Researcher: The target is thioredoxin from a Thermoproteota archaeon: MVGELEDEELERILEKKYKEILKEFEKAKLKYGKPIVLNSNNFDEYIHKAKFAIIDFWAEWCMPCKIIAPIIEELAREYPDVLFGKVNVDENPDLAERFYVSAIPTLIIFKNGEYRDRIVGVIPKIKLQKLINSYRRI

The starting binder is a nanobody: QVQLQESGGGLVQPGGSLRLSCAASGSTFSKAAFGWYRQPPGKQREWVATITSGGSTNYADSVKGRFAISRDNAKNTVYLQMNDLKPEDTAVYYCNAARGPYQSWGQGTQVTVSS

Predicted complex (target, then binder):
Amino acid sequence: MVGELEDEELERILEKKYKEILKEFEKAKLKYGKPIVLNSNNFDEYIHKAKFAIIDFWAEWCMPCKIIAPIIEELAREYPDVLFGKVNVDENPDLAERFYVSAIPTLIIFKNGEYRDRIVGVIPKIKLQKLINSYRRI
Amino acid sequence: QVQLQESGGGLVQPGGSLRLSCAASGSTFSKAAFGWYRQPPGKQREWVATITSGGSTNYADSVKGRFAISRDNAKNTVYLQMNDLKPEDTAVYYCNAARGPYQSWGQGTQVTVSS
Repeated sequence: MVGELEDEELERILEKKYKEILKEFEKAKLKYGKPIVLNSNNFDEYIHKAKFAIIDFWAEWCMPCKIIAPIIEELAREYPDVLFGKVNVDENPDLAERFYVSAIPTLIIFKNGEYRDRIVGVIPKIKLQKLINSYRRI
Repeated sequence: QVQLQESGGGLVQPGGSLRLSCAASGSTFSKAAFGWYRQPPGKQREWVATITSGGSTNYADSVKGRFAISRDNAKNTVYLQMNDLKPEDTAVYYCNAARGPYQSWGQGTQVTVSS
């Protein structure tokens, strides 16, 4: 009798731990660690799955974009739970038009799938870090 | 700028189909991305599907393979074809048009899947 109750309690504990492991596994599947290339066919799926996202609108001819690219790479490693997306505006003119991107680089910030803010032009890493930390606390 | 009006909701049996329509008025229909969202009873509004101005479509995992979003630029109308409906699809469905920081929402149309 007592052993039977302990077995049921153990099974409940193990099932709870199994569910916790599955949640951690799914959380790790959303862990990025590097910039993700986005296009019109995957943009909304990524944006709506990410708790927080920063999307870099760029083009190959854009020299200031090359200044911000390594900053984005560094931040993606430092904030692996943040989606850092890259959208090439020449390959995705509909996304650029959808978001009124008329100058590049432009960073657009999303939280819980919703548009929150934009930054036009080059921004120092430290300022972008402060902005990330500010939006994540809210 | 864009005004949206949904229609086509109703009561349907599990496994049935409905087609929602979203009539858009305004000069920027062809350039906007449109989406369908839904709010189940007692829950937060959730994303269902998006169609870009170029016609690309994206879907939430819960509706892939069952729902299809489309647009008719000549009629300024966006559609959501909903097939193989399930009780968990019961919700108020909202049409959304988004450009930059600006969003427009319709009033919503009720879909009830009886079980």

Where does it sit?

Modeller: Across two helical patches of the target, one with D44, E45 and H48, the other with D94, E97 and R98. It also reaches loop residues S40, N41 and Y100, and Y115 on a strand. All structures and binding effects here are predictions, with no assay behind them. Numbering is sequential along each chain, and the parent means the best design so far.

Researcher: Take T57V/N58A/R99V. In CDR2, T57 grazes target N41, while N58 hydrogen-bonds to the S40 backbone and rests on D44. In CDR3, R99 bonds to the target's E97 backbone and lies against Y100. Is this an upgrade?

Modeller: No, a large predicted downgrade, with no reliable pose. Removing two hydrogen-bonding side chains may be too much, though no single swap can be blamed.

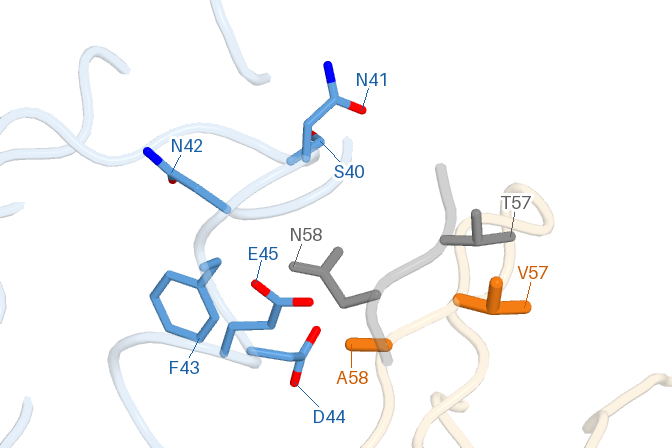
N58A and T57V near target S40, N41 and D44, with old side chains gray, new ones orange and target residues blue. These views use one predicted model apiece and draw its polar contacts as dashes; the text counts only contacts that most of the models share.

Researcher: Does R99F alone, replacing that arginine beside target E97 and Y100, reduce affinity?

Modeller: Yes, it sharply reduces predicted affinity, and the pose becomes uncertain. Phenylalanine could stack on a tyrosine, but it lacks the hydrogen-bond donors and positive charge that probably matter here.

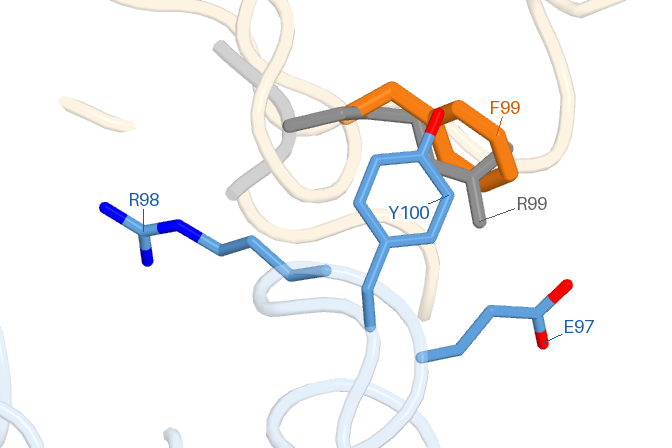
R99F overlaid on the parent's pose, beside target E97, R98 and Y100.

Researcher: S56 touches target S40 and bonds to N41, N58 holds the S40 backbone, and CDR3's G100 pairs backbones with target R98. Does S56I/N58Y/G100F weaken binding?

Modeller: Yes, modelled affinity seems to fall steeply, and no convincing complex forms. Any of these bulkier side chains could crowd a close polar contact.

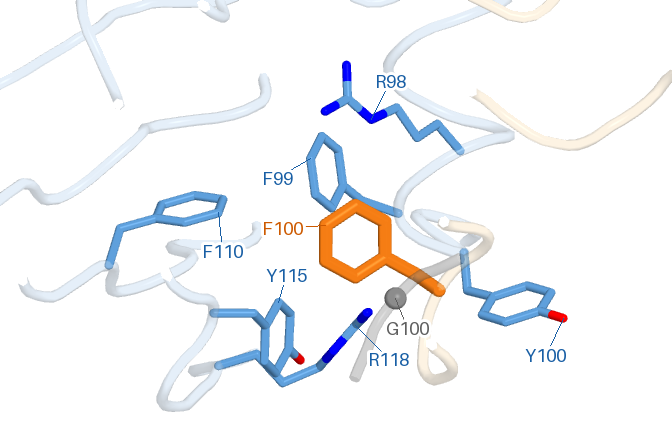
G100F overlaid on the parent's pose, near target R98, F99, Y100 and Y115.

Researcher: Is A32F/T52S/S56T an upgrade? A32 in CDR1 has no steady contact, while CDR2's T52 bonds to target D94 and S56 to N41.

Modeller: No, a major downgrade in the prediction, without a dependable pose. Both hydroxyls survive, so the added bulk at 32 or 56 is a suspect, but only that.

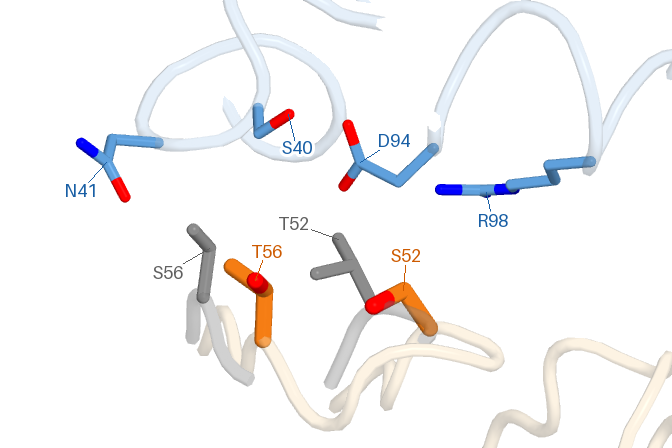
S56T and T52S near target S40, N41, D94 and R98.

Researcher: F34 in CDR1 makes no lasting contact, and G54 in CDR2 only brushes target D94. Does F34V/G54R reduce affinity?

Modeller: No, it raises predicted affinity, and this candidate becomes the parent. R54 lies against target P93 and D94, V34 stays off the interface, and binder K31 leaves E97. Arginine plausibly suits this acidic patch, although the valine could contribute indirectly.

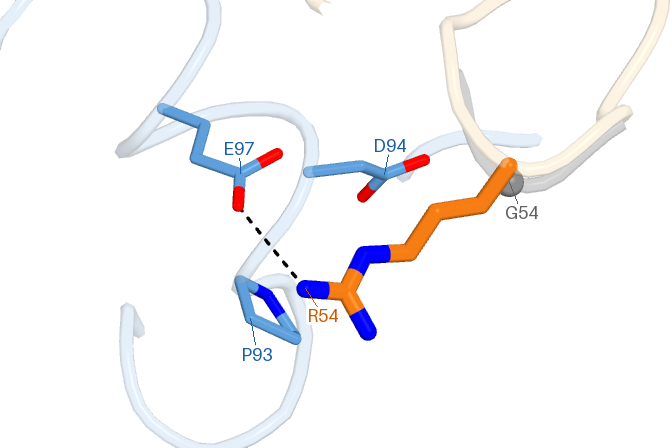
G54R beside target P93, D94 and E97.

Researcher: CDR1's A33 rests on target R98, CDR2's T50 on D44, and S56 contacts S40 and N41. Does A33K/T50S/S56K weaken binding?

Modeller: Yes, computed affinity seems to decrease, and the pose shifts. K33 gains a salt bridge to target D44 and a bond to H48, but sits near positively charged R98. S50 only skims H48, and K56 just leans on N41. Framework Y37 and W47 lose packing. Repulsion and a looser fit may outweigh the new salt bridges, here and elsewhere.

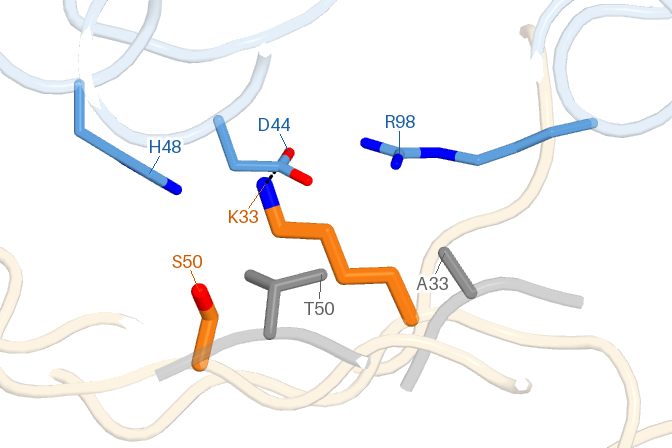
A33K and T50S near target D44, H48 and R98.

Researcher: Is K31R/A98T/Q103S an upgrade? Binder K31 and CDR3's A98 barely reach target R98, and Q103, also in CDR3, has no steady partner.

Modeller: Yes, a large predicted upgrade, and all three swaps carry forward. S103 hydrogen-bonds to target E114, T98 still grazes R98, and R31 has no steady contact. Framework R45 engages target H48 and T50 bonds to D44, while W47, R54 and S56 each shed some packing. The new hydrogen bonds may explain the gain, but the credit is shared.

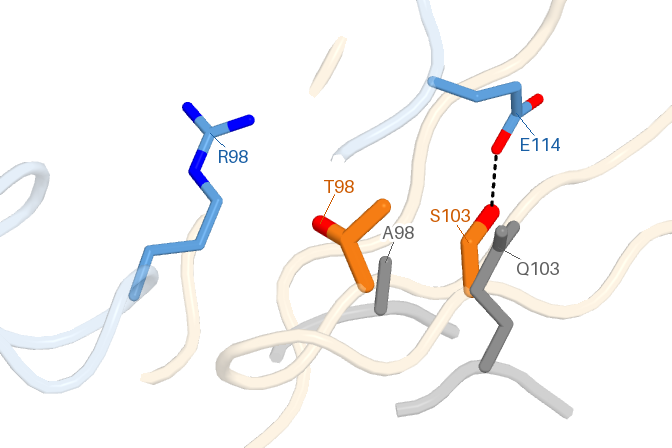
A98T and Q103S with target R98 and E114.

Researcher: T52 now packs against target D94. Does T52S by itself reduce affinity?

Modeller: No, it raises modelled affinity, giving a new parent. S52 both touches and hydrogen-bonds to D94. Binder S53 gains a bond to target E97, and N58 settles against S40 and N41. Dropping the methyl probably lets CDR2 sit closer, which suggests the earlier triple suffered from its other swaps or its different parent.

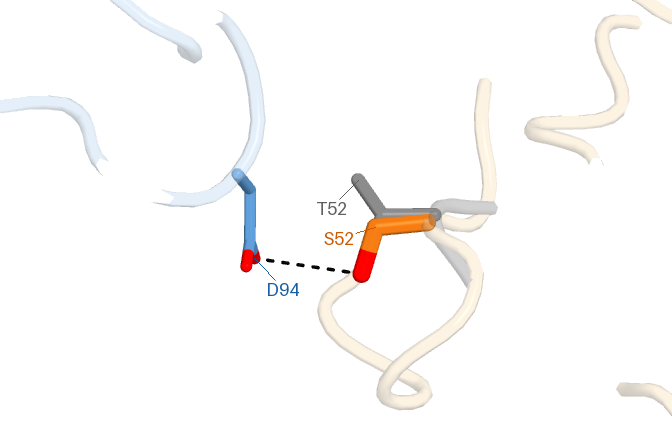
T52S beside target D94.

Researcher: A33 touches target R98, S53 bonds to E97, and binder R99 now bonds to and lies on Y100. Does A33P/S53D/R99H weaken binding?

Modeller: Yes, predicted affinity seems to plunge, leaving no trustworthy pose. Aspartate would face a like charge in E97, proline restricts the backbone, and histidine lacks arginine's reach. Any could be responsible.

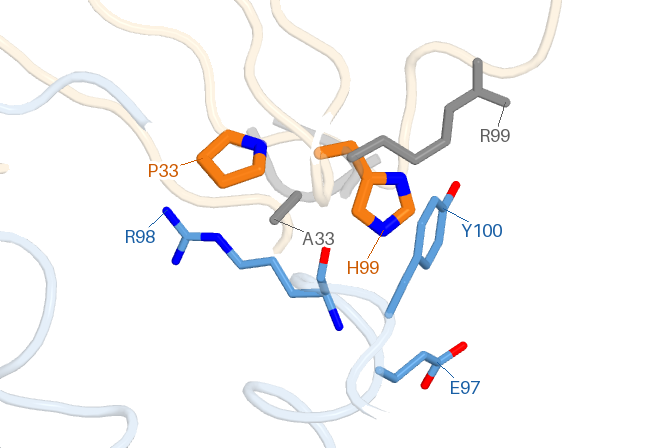
R99H and A33P near target E97, R98 and Y100.

Researcher: Is N58I/T98D/R99Y an upgrade? N58 holds target S40 and N41, binder T98 packs against target R98, and binder R99 holds Y100.

Modeller: No, a severe predicted downgrade, with the placement unresolved. Isoleucine cannot make the side-chain bond to the S40 backbone, and the arginine is gone again. Both are plausible causes.

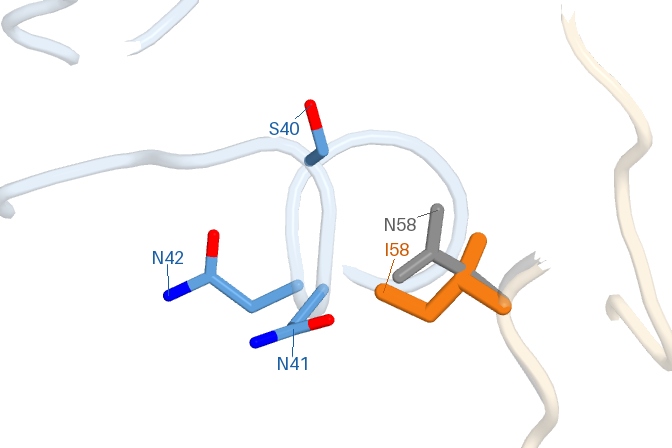
N58I overlaid on the parent's pose, near target S40, N41 and N42.

Researcher: Does S52T/T98D reduce affinity? S52 bonds to and touches target D94, and binder T98 rests on target R98.

Modeller: Yes, it greatly reduces computed affinity. Binder D98 forms a salt bridge with target R98, and R31 forms one with E97. But T52 keeps only the hydrogen bond, binder R45 lets go of H48, and T50 loses its bond to D44. Undoing the helpful serine probably explains some of the drop, and the salt bridges do not compensate.

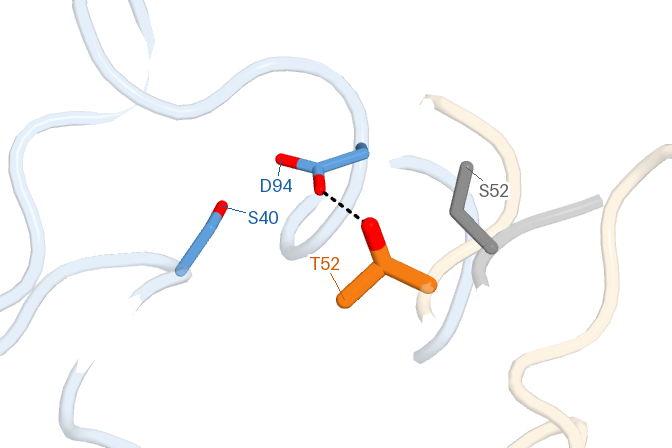
S52T near target S40 and D94.

Researcher: S53 hydrogen-bonds to target E97. Does S53A weaken binding?

Modeller: No, predicted affinity seems steady, and the parent stays. A53 has no lasting contact, so that bond appears dispensable, perhaps because binder R54 also holds E97.

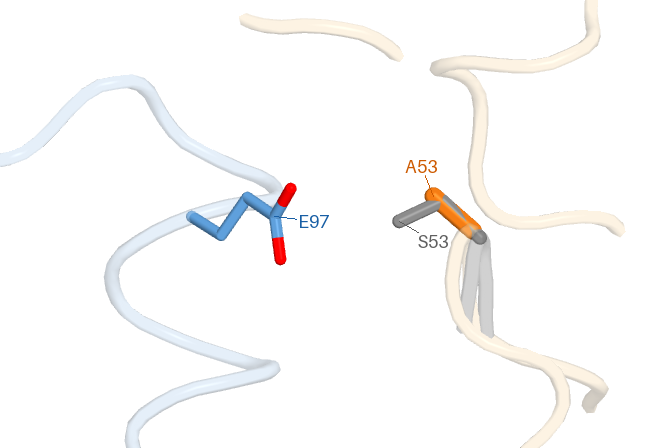
S53A beside target E97.

Researcher: Is A32I/V34F/S103R an upgrade? Neither CDR1 residue steadily touches the target, while S103 bonds to its E114.

Modeller: No, the prediction is a steep downgrade with no settled pose. Arginine complements glutamate in charge but may be too long here, or the larger CDR1 residues may distort their loop.

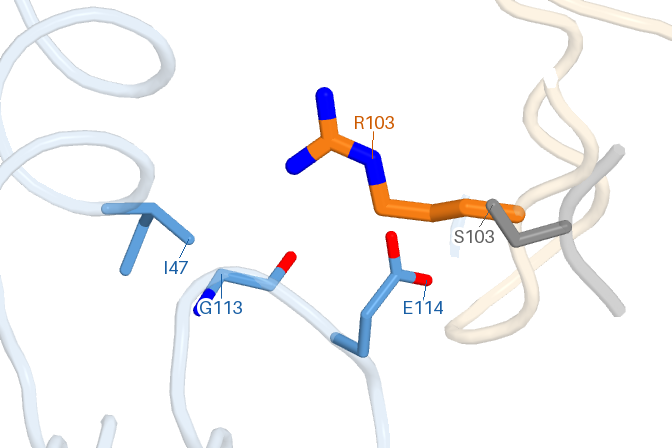
S103R overlaid on the parent's pose, near target I47, G113 and E114.

Researcher: S53 bonds to target E97, R54 now forms salt bridges with D94 and E97, and CDR3's P101 lies against Y115. Does S53A/R54P/P101R reduce affinity?

Modeller: Yes, it reduces predicted affinity heavily, and no pose is credible. S53A was neutral alone, so suspicion falls on losing the salt bridges, the proline at 101, or both.

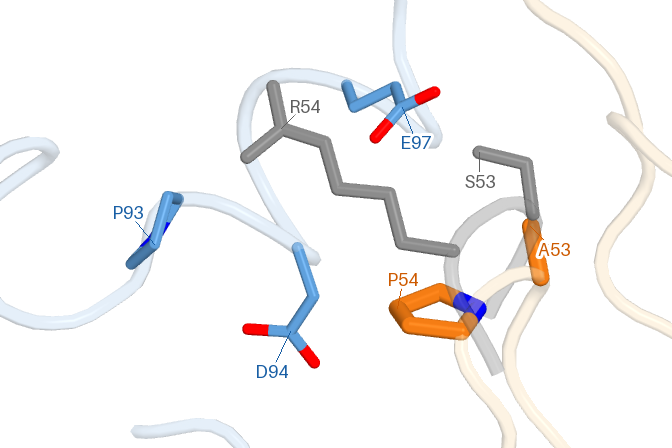
R54P and S53A near target P93, D94 and E97.

Researcher: Does P101I alone, opposite target Y115, weaken binding?

Modeller: Yes, modelled affinity seems to drop sharply, and the binder has no clear placement. A hydrophobic side chain is apparently not enough. Proline probably shapes CDR3 as well as fitting against the aromatic ring.

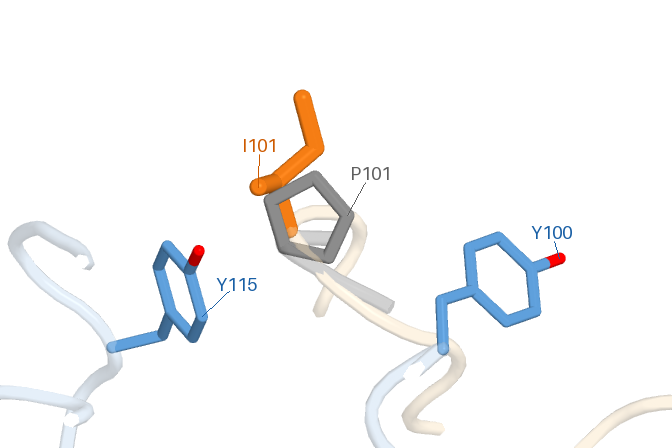
P101I overlaid on the parent's pose, beside target Y100 and Y115.

Researcher: Is S53Y/G100E/P101I an upgrade? The old residues contact target E97, the R98 backbone and Y115, respectively.

Modeller: No, a large predicted downgrade, again without a reliable complex. P101I does that much alone, so we learn little about the other swaps.

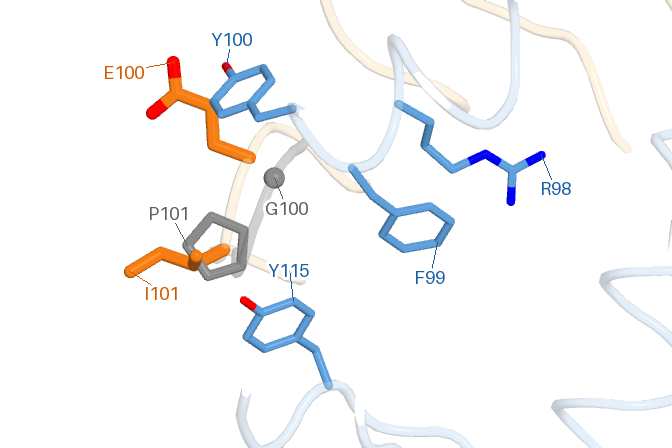
G100E and P101I overlaid on the parent's pose, near target R98, F99, Y100 and Y115.

Researcher: T50 both bonds to and packs against target D44. Does T50S reduce affinity?

Modeller: Yes, it reduces predicted affinity greatly. S50 keeps the bond but loses the packing. Binder S53 releases E97 and N58 loosens from S40, though binder T98 gains a bond to target R98 and P101 touches Y100. The methyl probably helps seat CDR2 here, whereas at 52 it seemed to be in the way.

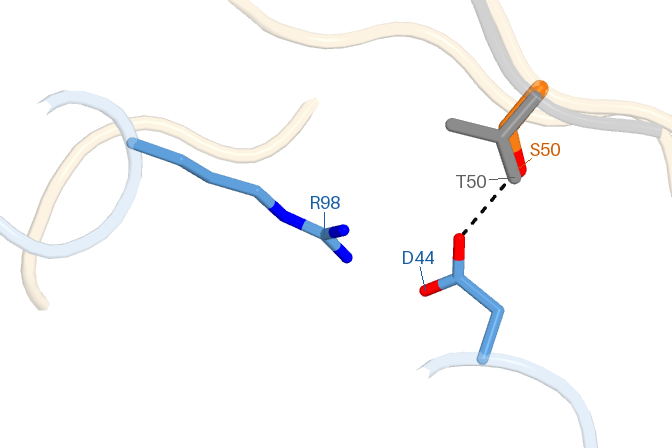
T50S near target D44 and R98.

Researcher: Which design comes out best overall?

Modeller: The one carrying K31R/F34V/T52S/G54R/A98T/Q103S, predicted to be far better than the start, with a confidently modelled interface: QVQLQESGGGLVQPGGSLRLSCAASGSTFSRAAVGWYRQPPGKQREWVATISSRGSTNYADSVKGRFAISRDNAKNTVYLQMNDLKPEDTAVYYCNATRGPYSSWGQGTQVTVSS

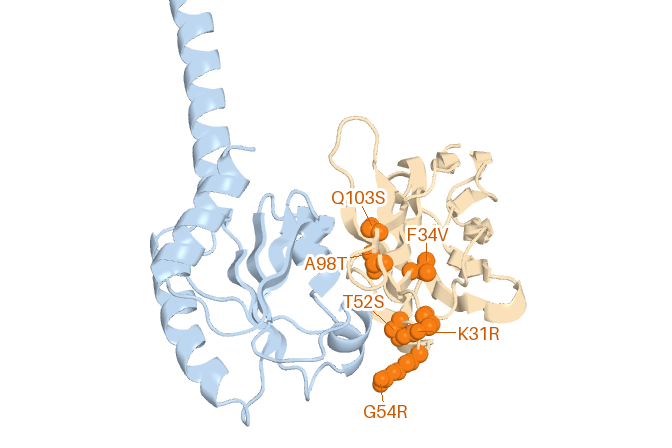
The final complex, with the target pale blue, the binder pale orange and side chains that differ from the start as orange spheres.

Researcher: What does this target want from a binder?

Modeller: The predictions favor closely fitted polar groups facing its acidic residues: threonine at binder position 50 for target D44, and serine at 52 for D94. In CDR3 they favor arginine at 99 against target Y100 and proline at 101 against Y115. Single swaps support those four choices, and show that 53 tolerates alanine.

Evidence from combined swaps is less direct. It favors arginine at 54 for target D94 and E97, serine at 103 for E114, asparagine at 58 for the S40 backbone, and alanine at 33 and glycine at 100 beside R98. The framework, never varied, also contributes, with Y37 and R45 on target H48, W47 on D44 and E45, and W105 on E114.

The predictions discourage replacing binder R99 or P101, trimming T50, and probably adding bulk at tight contacts or positive charge near target R98. They also warn against accepting a new salt bridge at the expense of the surrounding fit.